A minibinder against a halobacterial UspA-family protein

The target is a UspA-family nucleotide-binding protein from Halobacteria, possibly a single domain of it: MYNVLMPIDSDEERAMGQARAVSELPDARDQITVTLLHVFDDESVAENTSPTQITAGRNVQEWFRGRGIAVETMSTSGDPASEILDAASRIGADQIVLGGRKRSPLGSLLFGSVSQAVTLDAAIPVTITGGLKQRSQPTHRCPSCGEEYYDDPGTEIATCRSCGGSKVEPVDA

The starting binder has 67 residues: SLKDIFENFLVDNAGEDDPKNYEFTLVDRDTGEELSALLSARMVARLFKKVMREAPGKNFTITILKR

Computed backbone of the complex, before any changes:
């Protein structure tokens, strides 16, 4: 049995990106168990709340069920990095799958302290999902080189990451 | 490309002399191409940030294993 620890937060798109990455793991599809973990701020909340009571957790559970992947849940409280590492040890996890960022370079959880601490301290493979496509069409495009962005529609992108050009323009809907 | 990002990083950071205790693996999920190298902790953080900054629309995974 291949045990995947999948810590999630409330961000639905990030959680779905993690779920897609897990469902595409080779050789272990019929032998994978996913443990959804959420680290709550409050111990009392953790004791009375499942990760699947969070919309993001519910969505990924349904995703896995539709694909025949077994899902278990775990709720803890405390420091997220420490709790993720402890949970991985406790369940004998074979791999940790963390979410990537949802937003532009100004997004809050780029390669945050939690992701860095888990990545550098874990004794098992840590996979971070990236380039999550939150939309079927780009939200912004550079007028100079055509570089496309998949961000929140209201986000301002001042400088093109590809060519260094002027303010990246929103794509009209 | 993900390959260009990865290879350019390795060239640009070839002089790094910190212990290289981490296996960093980047998989392009659209092509199946797998790119890996042994990196220091500092290099892991830098390459991760570079990939996330330069390839936000690309479908990839990054797997890191401490040796």
């Amino acid at each position: 049995m291949y045990n995947v620890l999948m810590p999630i937060d409330s961000d639905e798109e990030r959680a779905m990106g993690q779920a897609r990455a897990v469902s595409e793991l080779p050789d272990a599809r019929d032998q994978i168990t996913v443990t959804l973990l959420h680290v709550f701020d409050d111990e009392s909340v953790a004791e009375n709340t499942s990760p699947t009571q969070i919309t993001a957790g519910r969505n990924v559970q349904e995703w896995f069920r539709g694909r025949g992947i077994a899902v278990e849940t775990m709720s803890t409280s405390g420091d997220p990095a420490s709790e993720i590492l402890d949970a991985a040890s406790r369940i004998g996890a074979d791999q940790i799958v963390l979410g990537g960022r949802k937003r532009s370079p100004l997004g809050s959880l780029l390669f945050g302290s939690v992701s860095q601490a888990v990545t550098l301290d874990a004794a098992i493979p840590v996979t971070i999902t990236g380039g999550l496509k939150q939309r079927s069409q780009p939200t912004h495009r550079c007028p100079s080189c055509g570089e496309e962005y998949y961000d929140d529609p209201g986000t301002e992108i001042a400088t093109c990451r590809s060519c260094g050009g002027s303010k990246v323009e929103p794509v009209d809907a | 490309s993900l390959k260009d990002i990865f290879e350019n990083f390795l060239v640009d950071n070839a002089g790094e002399d910190d212990p290289k205790n981490y296996e960093f693996t980047l998989v392009d999920r659209d092509t199946g191409e797998e790119l890996s190298a042994l990196l220091s902790a500092r290099m892991v953080a830098r390459l991760f940030k570079k990939v996330m900054r330069e390839a936000p629309g690309k479908n990839f995974t990054i797997t890191i294993l401490k040796r």

The site centres on a target strand, Val126 to Gly130, which pairs with the binder's third strand through backbone hydrogen bonds. Alongside it, the binder's second helix meets target Phe111 and Leu120, and a loop reaches target Glu24. All structures here are computed, and every statement about binding comes from prediction rather than measurement. Each design is compared with the working design, the best so far.

The first design makes F60G in the third strand, where Phe60 rests on target Gly130 and shares a backbone hydrogen bond with it. Predicted affinity is lower, so phenylalanine stays. The variant cannot be placed reliably, but glycine probably removes packing and loosens the strand.

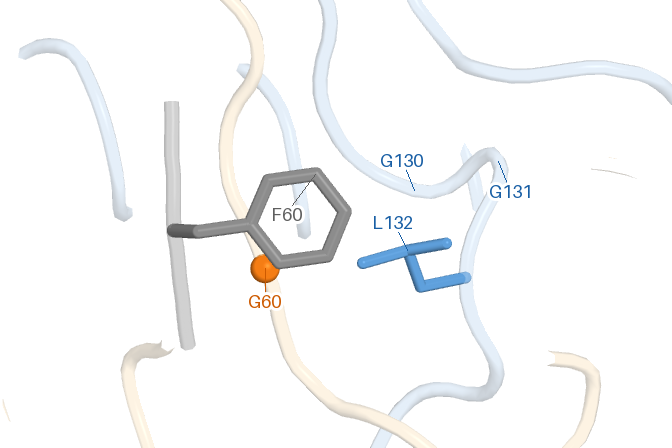
F60G is shown near target Gly130, Gly131 and Leu132, with the old side chain gray, the new residue orange and the target's residues blue. These views use one predicted model apiece and draw its polar contacts as dashes; a bond that most other predictions lack is treated as absent in the text.

R53K alters a second-helix arginine that grazes target Arg161. Expected affinity is essentially unchanged, and Arg53 remains. Lysine finds no lasting partner, suggesting that the original contact matters little.

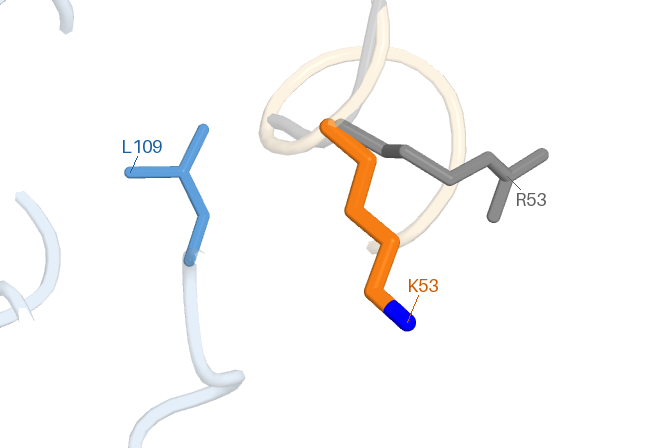
R53K is shown near target Leu109, with the old binder overlaid on the new pose.

In the third strand, I64V shortens a residue that lies against target Thr119 and pairs with the backbone of target Val126. The change is expected to enhance affinity greatly and is carried forward. Valine preserves both interactions, so the contacts do not explain the gain. Perhaps one carbon fewer eases crowding while retaining the beta-branching that suits a strand.

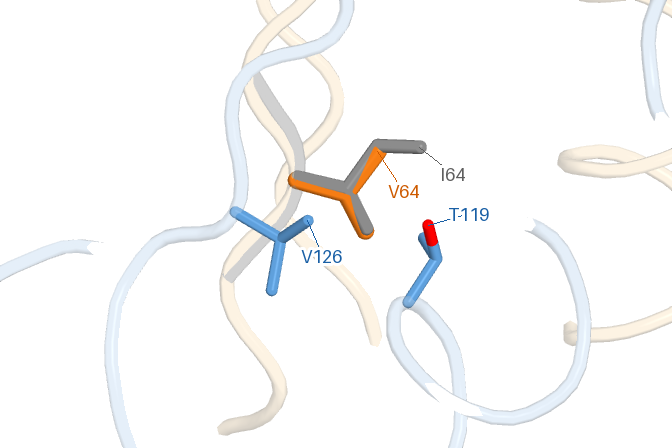
I64V is shown beside target Thr119 and Val126, with the old binder superimposed.

Next comes A45Y/G57N/V64L/L65A. Beforehand, helical Ala45 touches target Phe111, loop residue Gly57 brushes target Gly131, Val64 meets target Thr119 and Val126, and Leu65 covers target Ile124 and Pro125. Predicted affinity is far lower, and the set is dropped. The binder shifts, Tyr45 meets target Gln116, and Phe48 leaves target Phe111. Leu64 keeps its partners, Asn57 stays marginal, and Ala65 only skims target Pro125. Added bulk and lost packing may both contribute.

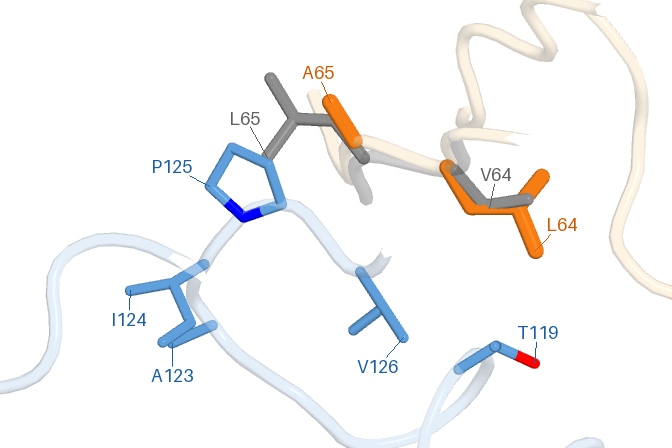
V64L and L65A are shown with target Thr119 and Ala123 through Val126.

F48T replaces a second-helix ring lying against target Phe111 and Ile128. This is expected to help, and Thr48 joins the working design. Threonine retains only the Phe111 contact, so the benefit may come from a smaller side chain letting the helix settle more comfortably.

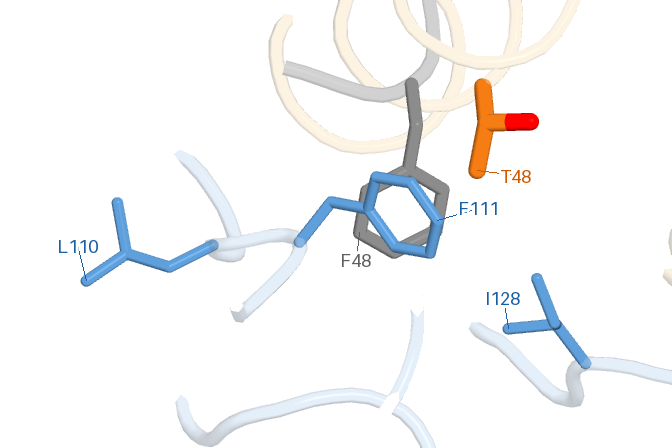
F48T is shown among target Leu110, Phe111 and Ile128.

R29K/A45Y/K58T/I62Y spans loops, helix and strand. Arg29 forms a salt bridge with target Glu24, Ala45 now touches target Gln116, Lys58 grazes target Gly130 and Gly131, and Ile62 pairs with the backbone of target Ile128. The combination is expected to reduce affinity sharply and is discarded. Those contacts survive, while Tyr45 adds packing with target Phe111, Tyr62 does so with target Ile128, and Thr61 trades target Thr127 for Thr129. The rings may crowd the interface, although no change is isolated.

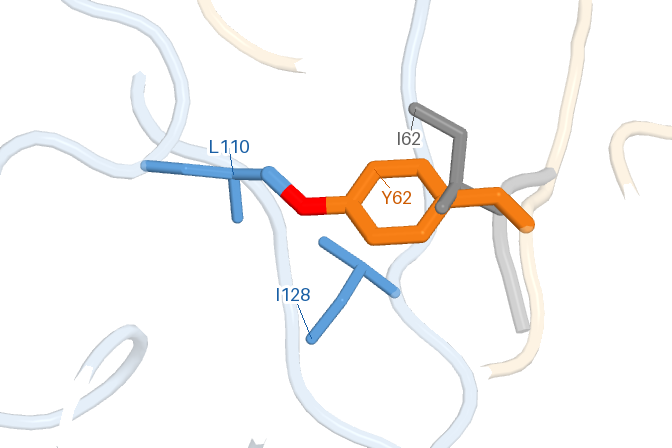
I62Y is shown near target Leu110 and Ile128, with the old binder overlaid.

T61I changes a third-strand residue seated on target Thr127. Affinity is predicted to be lower, and threonine is retained. Isoleucine makes only glancing contact with target Ala21, Thr127 and Ile128, apparently fitting this partly polar spot less well.

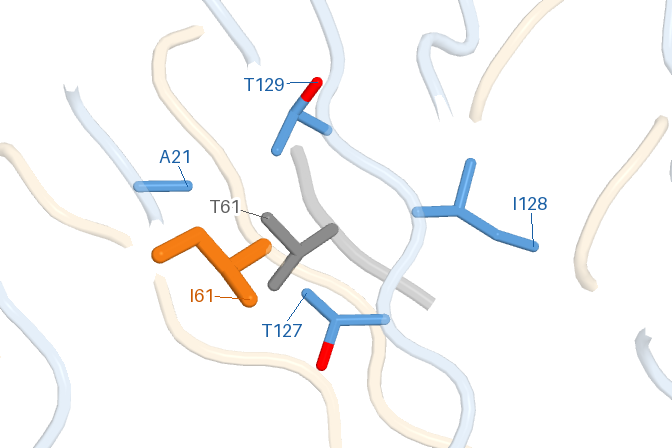
T61I is shown with target Ala21 and Thr127 through Thr129.

With T48W, an indole replaces the helical threonine touching target Phe111. The change is expected to hurt badly and is rejected. Tryptophan instead reaches target Ser115, Thr119 and Ile128, and the binder moves. Predicted affinity thus falls from threonine to phenylalanine to tryptophan, which suggests limited room.

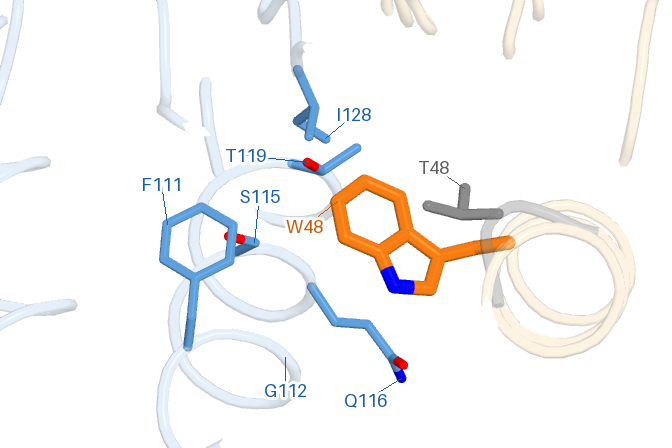
T48W is shown among target Phe111, Ser115, Thr119 and Ile128.

F60Y adds a hydroxyl to the strand's ring over target Gly130. Predicted affinity holds level, leaving the working design as it is. Tyrosine keeps the packing and the backbone bond, so its hydroxyl seems to add little.

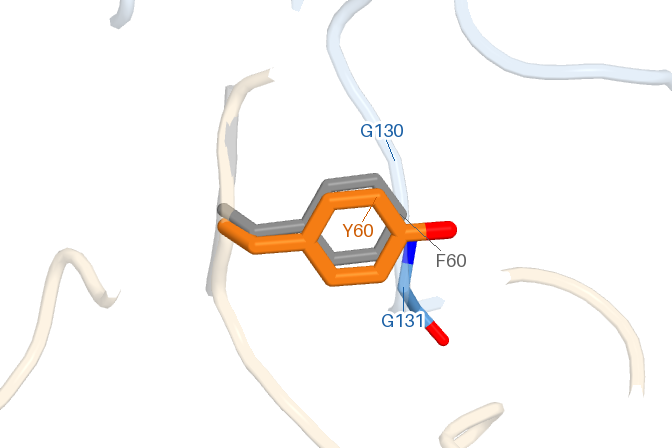
F60Y is shown beside target Gly130 and Gly131.

In the adjoining loop, N59Y replaces an asparagine resting on target Leu132. No appreciable difference in affinity is expected, and the design is set aside. The ring spans target Leu132 and Lys133, a reminder that more contact need not mean better predicted binding.

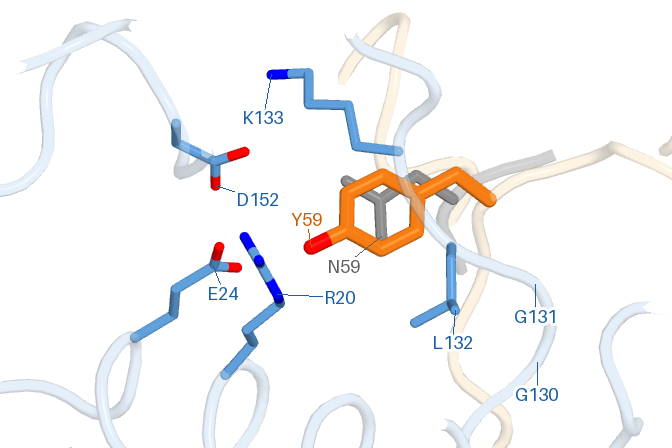
N59Y is shown with target residues including Glu24, Leu132 and Lys133.

D18E/A45V/N59Y/F60Y combines both tyrosines with changes at Asp18, a loop residue without a stable target partner, and Ala45, which touches target Gln116. Predicted affinity is higher, and all four enter the working design. Val45 contacts both target Phe111 and Gln116, while Tyr59 hydrogen-bonds to target Glu24 and leans on target Lys133. Glu18 remains unengaged, and Tyr60 keeps target Gly130. Valine's modest extra packing and the new hydrogen bond are plausible contributors, but their shares are unknown, and neither tyrosine is predicted to help alone.

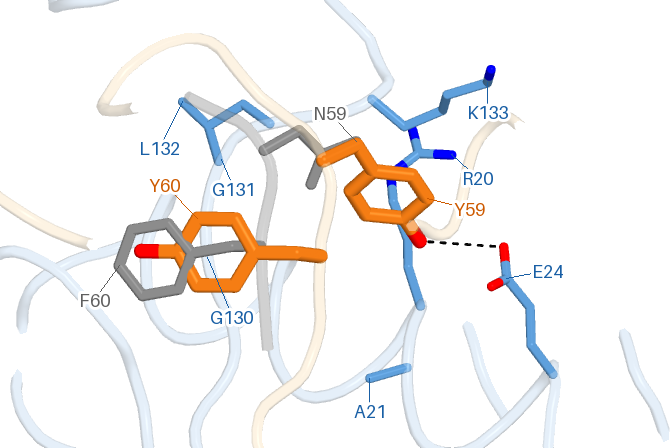
N59Y and F60Y are shown with target residues including Glu24, Gly130 and Lys133.

Y60L exchanges the ring on target Gly130 for an aliphatic side chain. Modelled affinity is much the same, and Tyr60 stays. Leucine maintains the packing and backbone bond. Taken with the glycine design, this suggests that the position needs a substantial side chain, aromatic or not.

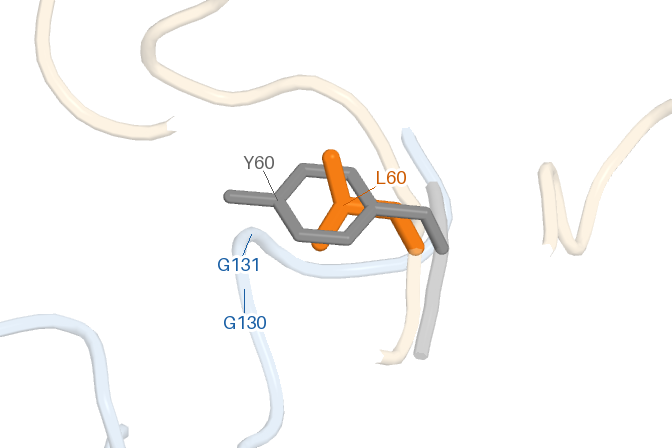
Y60L is shown beside target Gly130 and Gly131.

R53P returns to the helical arginine, which now has no persistent target contact. The change is expected to reduce affinity and is not kept. Proline brushes target Leu109, and Thr61 picks up target Thr129. Since lysine is tolerated, the likely cause is proline's backbone, which cannot donate a helical hydrogen bond.

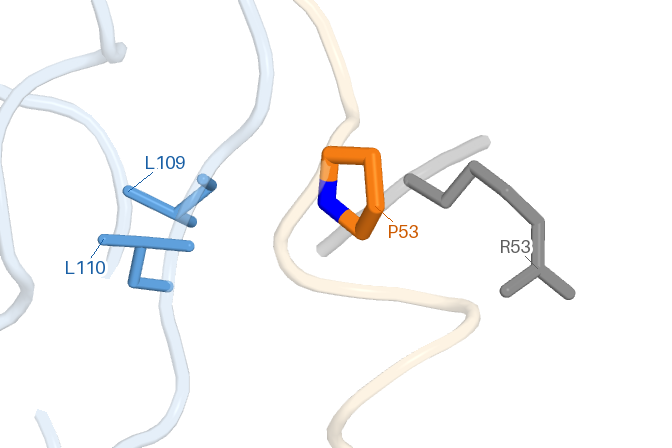
R53P is shown near target Leu109 and Leu110.

On the first strand, Y22I replaces a tyrosine that lies against target Leu120 and hydrogen-bonds to its backbone. Lower affinity is predicted, so Tyr22 remains. Isoleucine scarcely reaches that leucine and has no hydroxyl, so both length and hydrogen bonding probably matter.

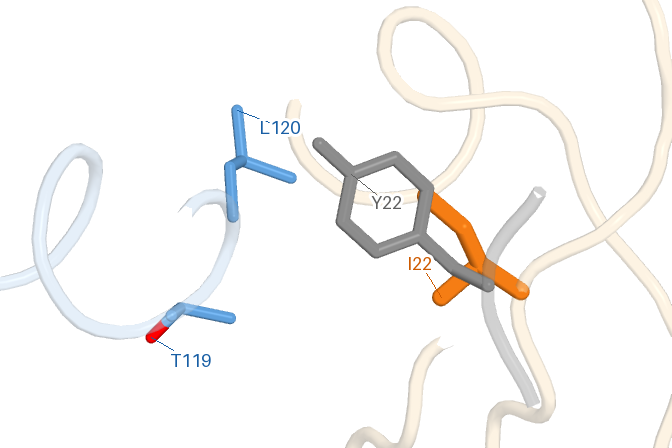
Y22I is shown beside target Thr119 and Leu120.

R29P alters the loop arginine that rests on target Glu24 and pairs with its charge. This is expected to hurt, and arginine is kept. Proline hardly meets the glutamate. A new backbone bond from Lys58 to target Gly131, and contact between Tyr59 and target Arg20, apparently cannot offset the lost salt bridge.

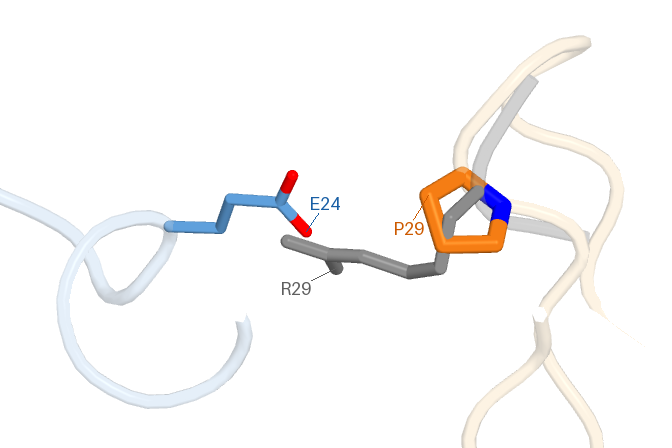
R29P is shown with target Glu24.

V64W enlarges the strand residue beside target Thr119 and Val126. Predicted affinity is much lower, and Val64 stands. Tryptophan keeps those partners and adds target Phe111 and Ile128, but binder Ala41 and Val44 both lose target Leu120. The ring probably wedges the helix away.

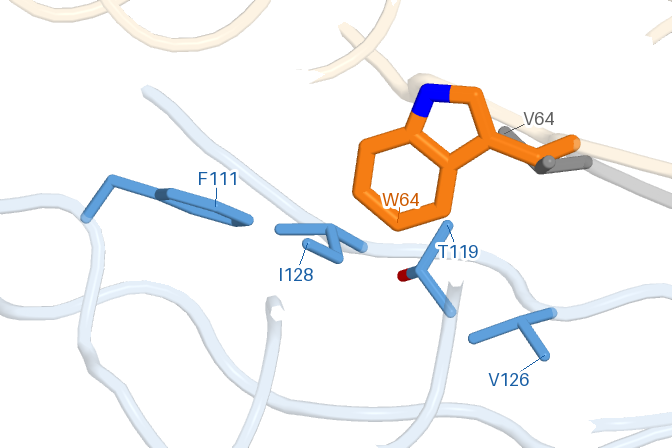
V64W is shown among target Phe111, Thr119, Val126 and Ile128.

D30L replaces a loop aspartate that forms a salt bridge with target Lys133. Expected affinity barely moves, and Asp30 is retained. Leucine meets target Ser136, Met52 gains target Leu109, and Tyr59 loses target Lys133. Either the bridge contributes little or the new packing compensates.

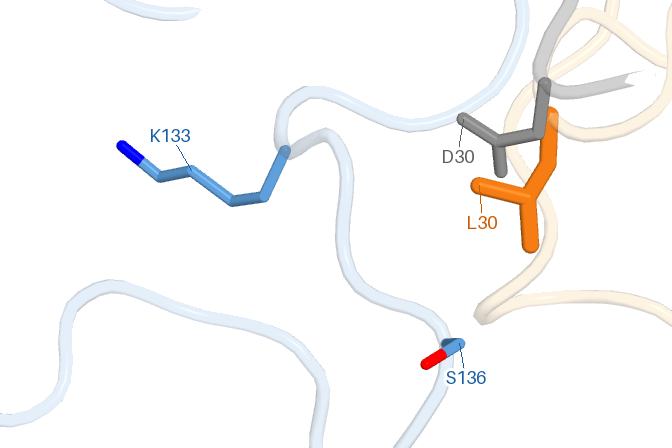
D30L is shown near target Lys133 and Ser136.

P56G changes a loop proline lying against target Arg101. The predicted effect is neutral, so proline stays. Glycine only skims target Arg101, Tyr150 and Arg161, suggesting that close packing here is dispensable.

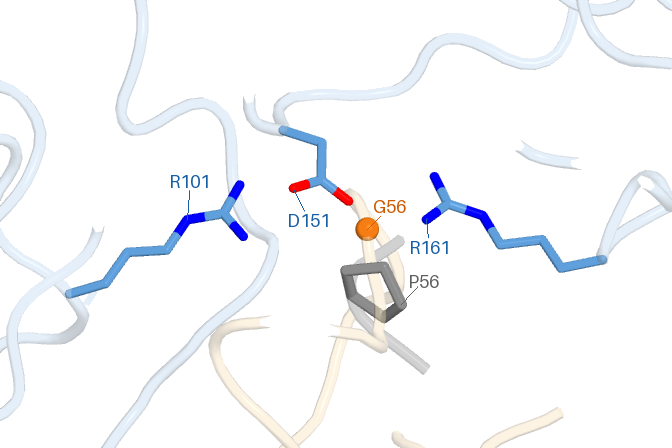
P56G is shown with target Arg101, Asp151 and Arg161.

The best design overall carries D18E/A45V/F48T/N59Y/F60Y/I64V, with a confidently modelled interface and far higher predicted affinity than the start. Its sequence is: SLKDIFENFLVDNAGEDEPKNYEFTLVDRDTGEELSALLSARMVVRLTKKVMREAPGKYYTITVLKR

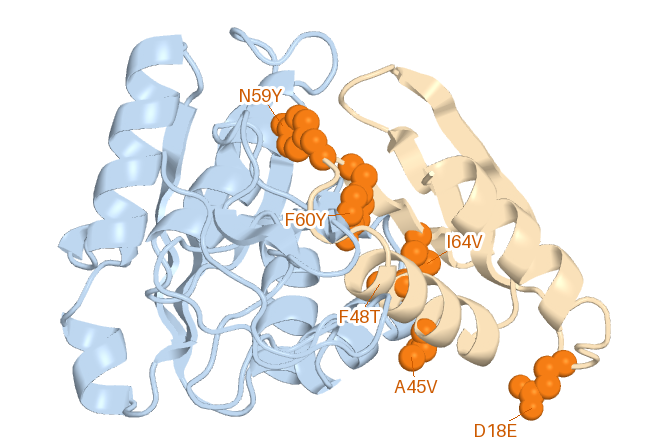
The whole final complex shows the target in pale blue and the binder in pale orange, with side chains that differ from the start as orange spheres.

Against this target, the predictions favor a binder strand whose positions 60, 62 and 64 pair with the backbone of target Gly130, Ile128 and Val126. Position 60 takes phenylalanine, tyrosine or leucine, position 61 prefers threonine to isoleucine, and position 64 does best with compact valine. The helix facing target Phe111 favors modest side chains: threonine at 48 and, on evidence from combined changes only, valine at 45. At the flanks, the predictions favor binder Tyr22 against target Leu120 and binder Arg29 opposite target Glu24, while binder positions 30 and 56 appear more forgiving.

They disfavor tryptophan at binder positions 48 and 64, glycine at 60, and proline at 29 or 53. Tyrosine at 45 is also suspect, though it appears only alongside other changes. Where the binder's helix and strand meet the target, side chains that fit the available space are expected to serve better than larger ones that touch more residues.